Interviewer: How does a nanobody grip a surface that mixes aromatic rings, aliphatic side chains and charges of both signs? That is the problem posed by the helices and strands at this site on a DUF6932 family protein from Marinomonas.

The target sequence is: MSQKETFEPLYNGGFHVKTLGQIKSELVDAFPLSQTRLILFNKFSLFLDHLINKLHVKPDTIWIDGSYTTVKENPADIDILVVFDKDSANAMSQNNQKDLKQLIANKGFSSLYSCDVYWVSKGDQEMMSYWRGWYGFDRKDNAKGIIKLTMEEPV

The starting nanobody is: QVQLVESGGGLVQPGGSLRLSCAASGFTLSDYNMGWFRQDPGKEREFVAALRWGPPGTAYADSVKGRFTISRDNAKNTLYLQMNNPKPEDTAVYYCARSVGLFGYREPSDYDYWGQGTQVTVSS

Backbone model:
């Protein structure tokens, strides 16, 4: 999350609901000379597969931010916030909860997917407001759009 | 076996300071959300502070923000509550607690193991 140079955001302030296909079209295909964007998208897809299909986690939503959502040609990673339903996540088996913690909180492990991962519980308004302030503005406090990933159909 | 043992309670003057400790055994403290709650006789336990296992790592009740600080020492597997500028309304029995799962930290129902408590009395 260290950004020394500020790049123009691709989206105006507020939330922008996107499917994986829209993200690929708008953030990968629109940058045909990028050396990183396709690789990052593929790694992000593997992270989602691990979370959703291997661990059977159903996040409430996932926010995407950082330089990946700017005009920067070659971002180094994807910043994401995973929003969990507290009751369903805590109902997972102890082994699956341990694996989830490893996937999202172990920086060495999550960096294999080139994702900078954070998380909150749905309904924790204080922490949701904290992350909206962090993701929804650049370093100069200008409004910056946030992508909300929608999984309208199973991946 | 999971154990939580609070210590450091006692009498403190308004404007002074006191540090509560919670020694944990039977589990790794950093693997859980850990909380401090307080209770007056006949009332429900009230959230004071939590150390969350993920960022941002701390949360506080509004009544204690800026005065109390939660922290931990992983080498000693010990949770702390530093109480600066205590007020008479902070008088209570203070409990530390370990969370049920990875999420939730503000409600007593988010916790399944509790210490026996330590009395803090702030003189009027």

Designer: Every structure and every conclusion about binding here is a computational prediction, not a measurement. Numbering is sequential along each chain, with no antibody scheme.

Interviewer: Take G104D, in the binder's CDR3, where glycine just grazes the target's Lys86 and Ser121. What happens?

Designer: The mutant ranks far worse, with no reliable binding arrangement. Aspartate could in principle pair with lysine, but the loop may need glycine's small size or backbone freedom. The starting design remains the current lead.

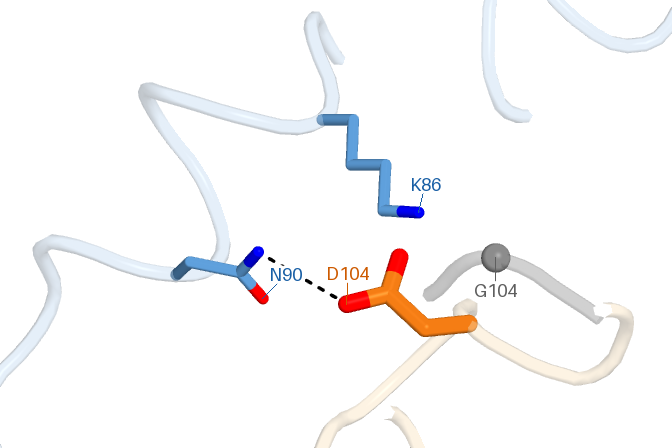
G104D near the target's Lys86 and Asn90, with the old side chain gray, the new one orange and target residues blue. Only one of the repeated predictions is pictured each time, with dashes for its possible hydrogen bonds; the text counts only contacts that most of the models share.

Interviewer: And G101N? This CDR3 glycine lightly brushes the target's Asn90 and Gln97.

Designer: It ranks better and becomes the current lead. Asn101 rests against both residues and hydrogen-bonds to the target's Gln94 and Gln97. An amide can donate and accept hydrogen bonds, which probably suits this amide-rich patch.

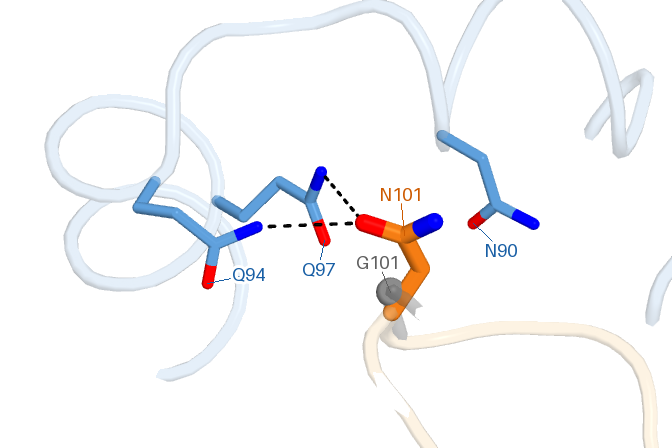
G101N with the target's Asn90, Gln94 and Gln97.

Interviewer: In CDR2, Pro56 sits against the target's Met127, Tyr130 and Trp131. What does P56L do?

Designer: The mutant is predicted to bind far worse, and the model cannot place it with confidence. Leucine is also nonpolar, so proline's compact ring or its restraint on the backbone may be what matters.

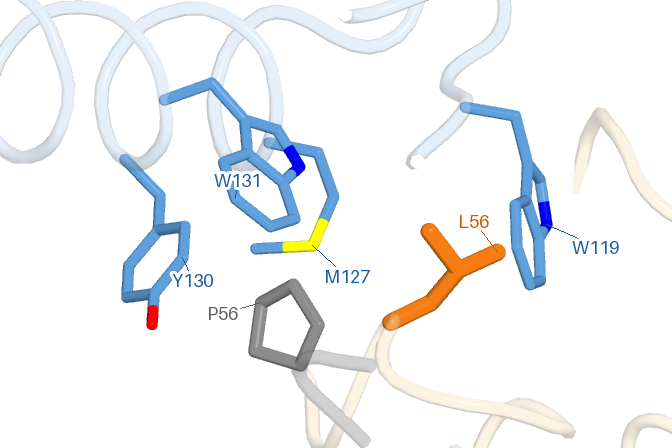
P56L, laid onto the earlier design's pose, with the target's Trp119, Met127, Tyr130 and Trp131.

Interviewer: What about F103Y? In CDR3, Phe103 nestles among the target's Phe84, Lys86, Ala89, Trp119 and Ser121, and its backbone hydrogen-bonds to Asn90.

Designer: By the model, it is much less likely to bind, and no convincing complex emerges. Tyrosine adds only a hydroxyl, which may lack room or a polar partner in this largely nonpolar pocket.

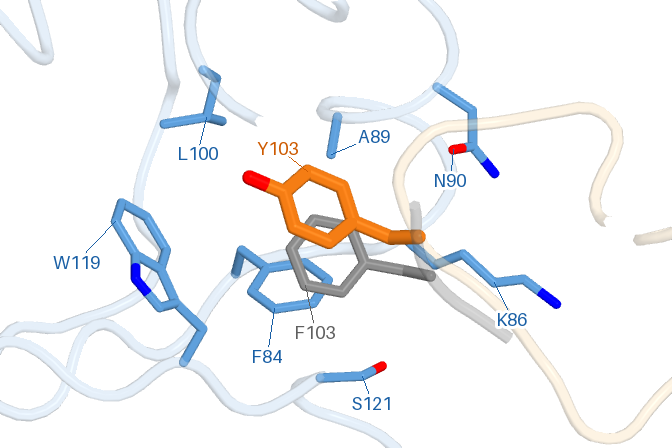
F103Y among target residues including Phe84, Lys86, Ala89 and Trp119.

Interviewer: Next door, Leu102 contacts the target's Gln97, Leu100 and Lys101, with a backbone hydrogen bond to Gln97. How does L102A fare?

Designer: Far worse in the ranking. Ala102 packs only against Lys101, and its backbone bonds to the target's Asn90 instead. The binder's Asn101 loses its bond to Gln94, and its Asp62 comes near the target's like-charged Glu126. A methyl group probably fills too little space to steady the interface.

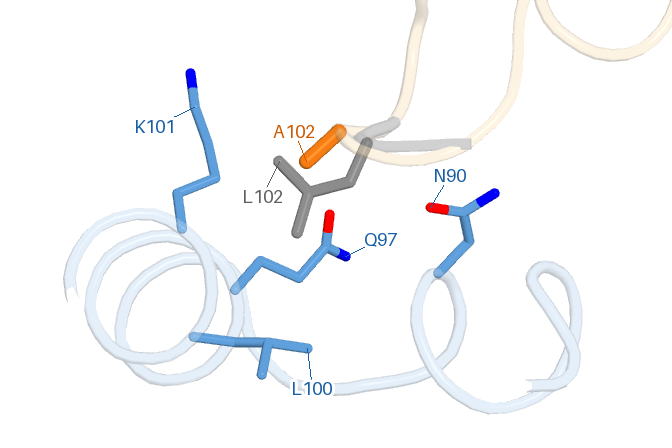
L102A with the target's Asn90, Gln97, Leu100 and Lys101.

Interviewer: Consider W53F+D110E. Trp53 in CDR2 lies against the target's Lys101 and Trp119, while Asp110 in CDR3 forms a salt bridge with Lys86.

Designer: This mutant is predicted to bind more tightly and is now the current lead. Phe53 keeps both contacts, adds the target's Ala105 and makes a backbone hydrogen bond to Trp119. Glu110 preserves the salt bridge. The smaller ring may let the loop settle closer, but neither mutation can be credited separately.

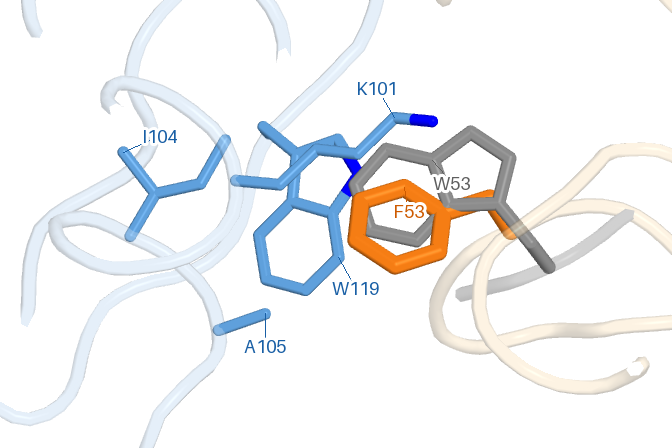
W53F with the target's Lys101, Ile104, Ala105 and Trp119.

Interviewer: Pro55 in CDR2 leans on the target's Tyr118. What comes of P55E?

Designer: It is inferior by the score. Glu55 still touches Tyr118, and the binder's Lys65 gains a salt bridge with the target's Glu126. However, Phe53 loses its packing against Ala105 and Trp119, and the binder's Asp31 loses its backbone bond to Lys101. Removing proline may loosen the loop.

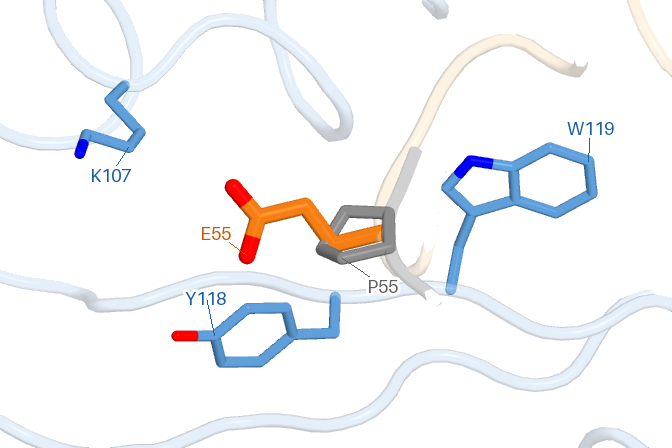
P55E with the target's Lys107, Tyr118 and Trp119.

Interviewer: Suppose the mutation is P56T, replacing the proline that meets the target's Met127, Tyr130 and Trp131.

Designer: Predicted binding is much weaker. Thr56 makes no lasting contact, Pro55 leaves the target's Tyr118, and the hydrogen bonds from Phe53 to Trp119 and from Asn101 to Gln94 disappear. Threonine is close to proline in size, so small size alone seems insufficient.

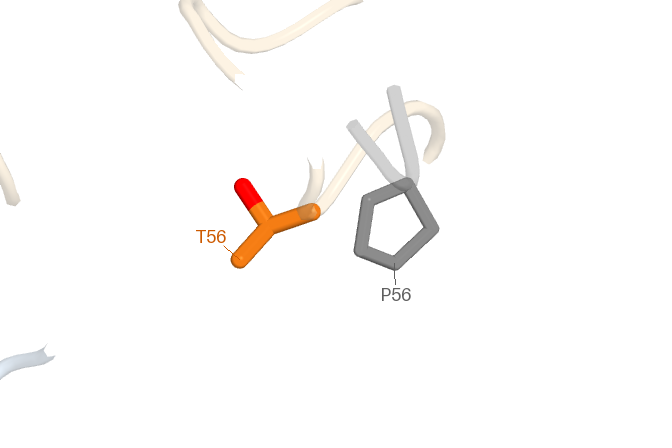
P56T, with the old binder laid onto the new pose and no target residue close enough to be drawn.

Interviewer: And R52Y+F53R, both in CDR2? Arg52 forms a salt bridge with the target's Asp124 and touches Met127. Phe53 contacts Lys101, Ala105 and Trp119, bonding to that tryptophan through its backbone.

Designer: The pair ranks far worse and yields no trustworthy placement. One mutation removes a charge partner for Asp124, and the other puts a positive charge near Lys101. Either or both could be responsible.

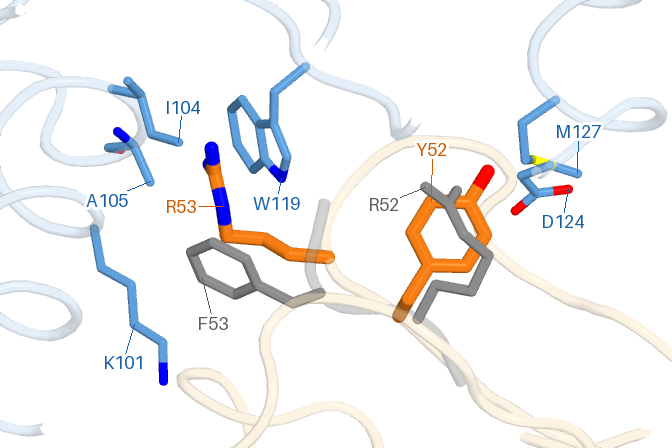
R52Y+F53R, laid onto the earlier design's pose, with target residues including Lys101, Trp119, Asp124 and Met127.

Interviewer: What if P56Y puts an aromatic ring where proline touches the target's Met127, Tyr130 and Trp131?

Designer: By the score, it is greatly inferior. Tyr56 reaches the target's Trp119 and Met127 but misses Tyr130 and Trp131, and again Phe53 and Asn101 each lose a hydrogen bond. Taken with leucine and threonine, this suggests a need for proline's particular shape and rigidity.

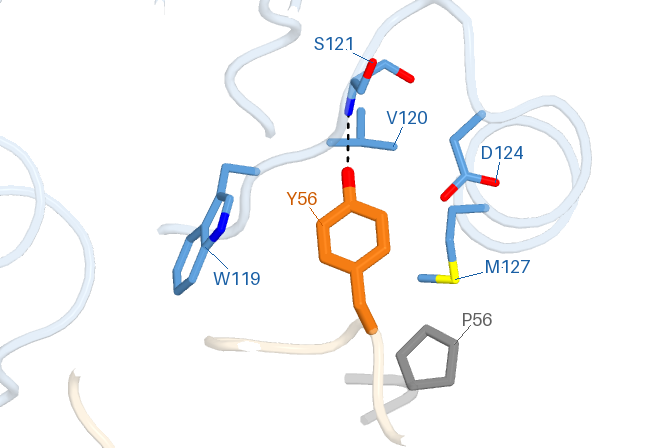
P56Y, with the old binder laid onto the new pose, near target residues including Trp119 and Met127.

Interviewer: How about L102I? In the current lead, Leu102 touches the target's Lys101, and its backbone hydrogen-bonds to Asn90 and Gln97.

Designer: The mutant is predicted to bind better and takes over as the current lead. Ile102 gives up the Asn90 bond, keeps the other contacts and adds the target's Leu100. Pro55 also picks up Trp119. Isoleucine retains the bulk that alanine lacks, and its branching may fit this helix more closely.

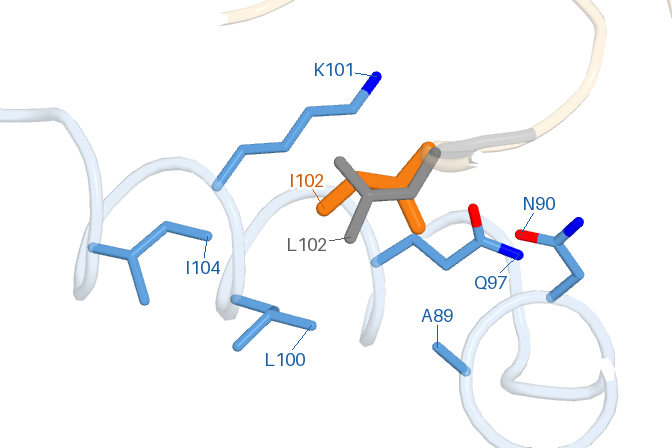
L102I with target residues including Gln97, Leu100 and Lys101.

Interviewer: Now take F103V. Phe103 contacts the target's Phe84, Lys86, Ala89, Trp119, Val120 and Ser121, with its backbone bonded to Asn90.

Designer: Binding is predicted to be weaker. Val103 still meets Phe84, Lys86, Ala89 and Trp119, but loses Val120, and its backbone bonds to Ser121 instead of Asn90. Contacts around CDR2 also reshuffle. Valine probably underfills a pocket that suits phenylalanine but not tyrosine's hydroxyl.

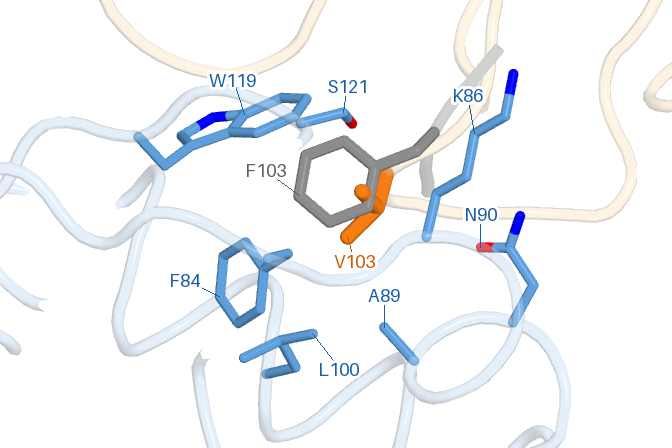
F103V among target residues including Phe84, Lys86, Trp119 and Ser121.

Interviewer: What does G54V+E107S give? Gly54 in CDR2 only skims the target's Trp119, and Glu107 in CDR3 has no persistent contact.

Designer: A mutant that is far less likely to bind, by the model, with no dependable complex. Valine might crowd the loop, or Glu107 might matter indirectly. This pair cannot tell those apart.

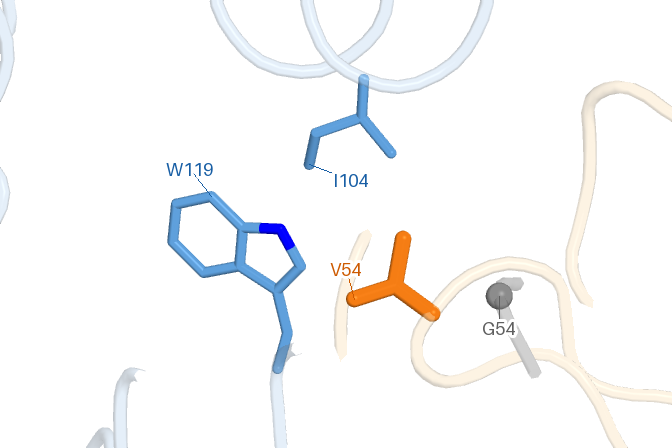
G54V with the target's Ile104 and Trp119.

Interviewer: And G54A+P55I? Gly54 grazes the target's Trp119, while Pro55 rests on Tyr118 and Trp119.

Designer: It ranks far worse, and its position on the target is unresolved. Replacing both the flexible glycine and the constrained proline could reshape the turn, though the share of each is unknown.

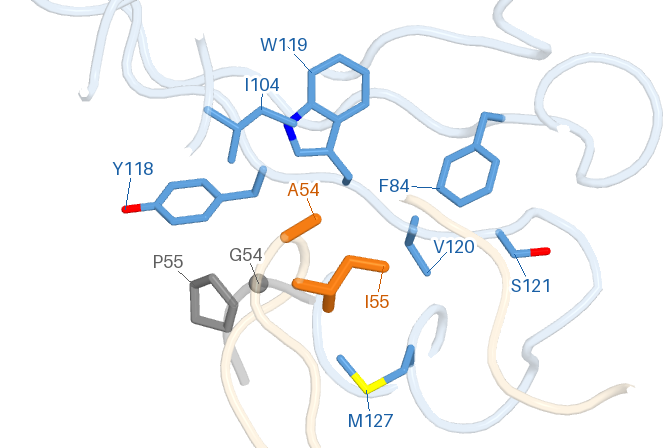
G54A+P55I with target residues including Tyr118 and Trp119.

Interviewer: What about G54V alone, at that light contact with the target's Trp119?

Designer: It too is predicted to bind far more weakly, with no credible arrangement. Valine here is therefore enough to cause the drop without E107S. Every mutant replacing Gly54 fares badly, suggesting that the turn needs glycine's backbone angles or has no room for a side chain.

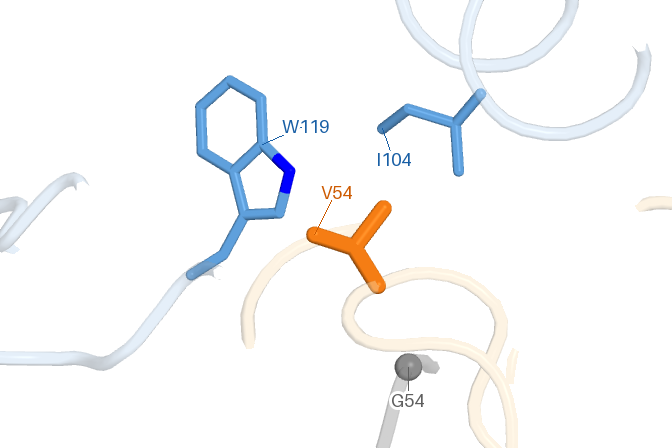
G54V alone, beside the target's Ile104 and Trp119.

Interviewer: Which design ranks best overall?

Designer: The one carrying W53F+G101N+L102I+D110E. It ranks far better than the start, and its interface is predicted with confidence.

Its sequence is: QVQLVESGGGLVQPGGSLRLSCAASGFTLSDYNMGWFRQDPGKEREFVAALRFGPPGTAYADSVKGRFTISRDNAKNTLYLQMNNPKPEDTAVYYCARSVNIFGYREPSEYDYWGQGTQVTVSS

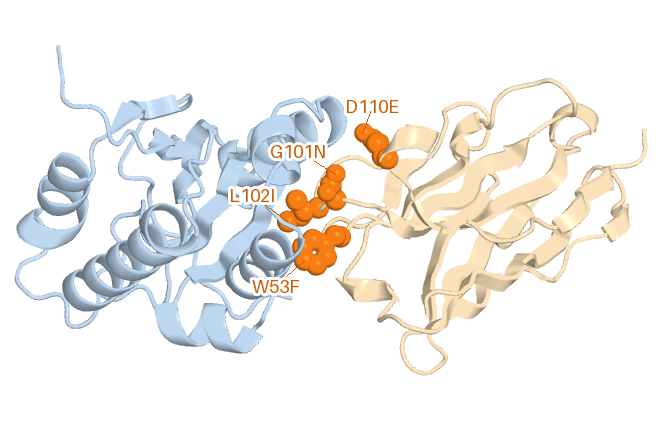
The whole final complex, with the target pale blue, the binder pale orange and side chains that differ from the start as orange spheres.

Interviewer: So what does this target want from a binder?

Designer: In CDR3, the predictions favor an amide at 101 facing the target's Gln94 and Gln97, isoleucine at 102 against Leu100 and Lys101, and phenylalanine at 103 in the pocket by Phe84 and Trp119. In CDR2, they favor an aromatic ring at 53 beside the target's Trp119, then Gly54, Pro55 and Pro56, with Pro56 against Met127, Tyr130 and Trp131.

Polar contacts complete the modelled interface: the binder's Tyr105 with Asp124, Arg106 with Glu126, and an acid at 110 with Lys86, though none is varied alone. The predictions argue against shrinking 102 or 103, adding a hydroxyl at 103, replacing either proline, or putting valine at 54 or aspartate at 104, even though both glycines hardly touch the target.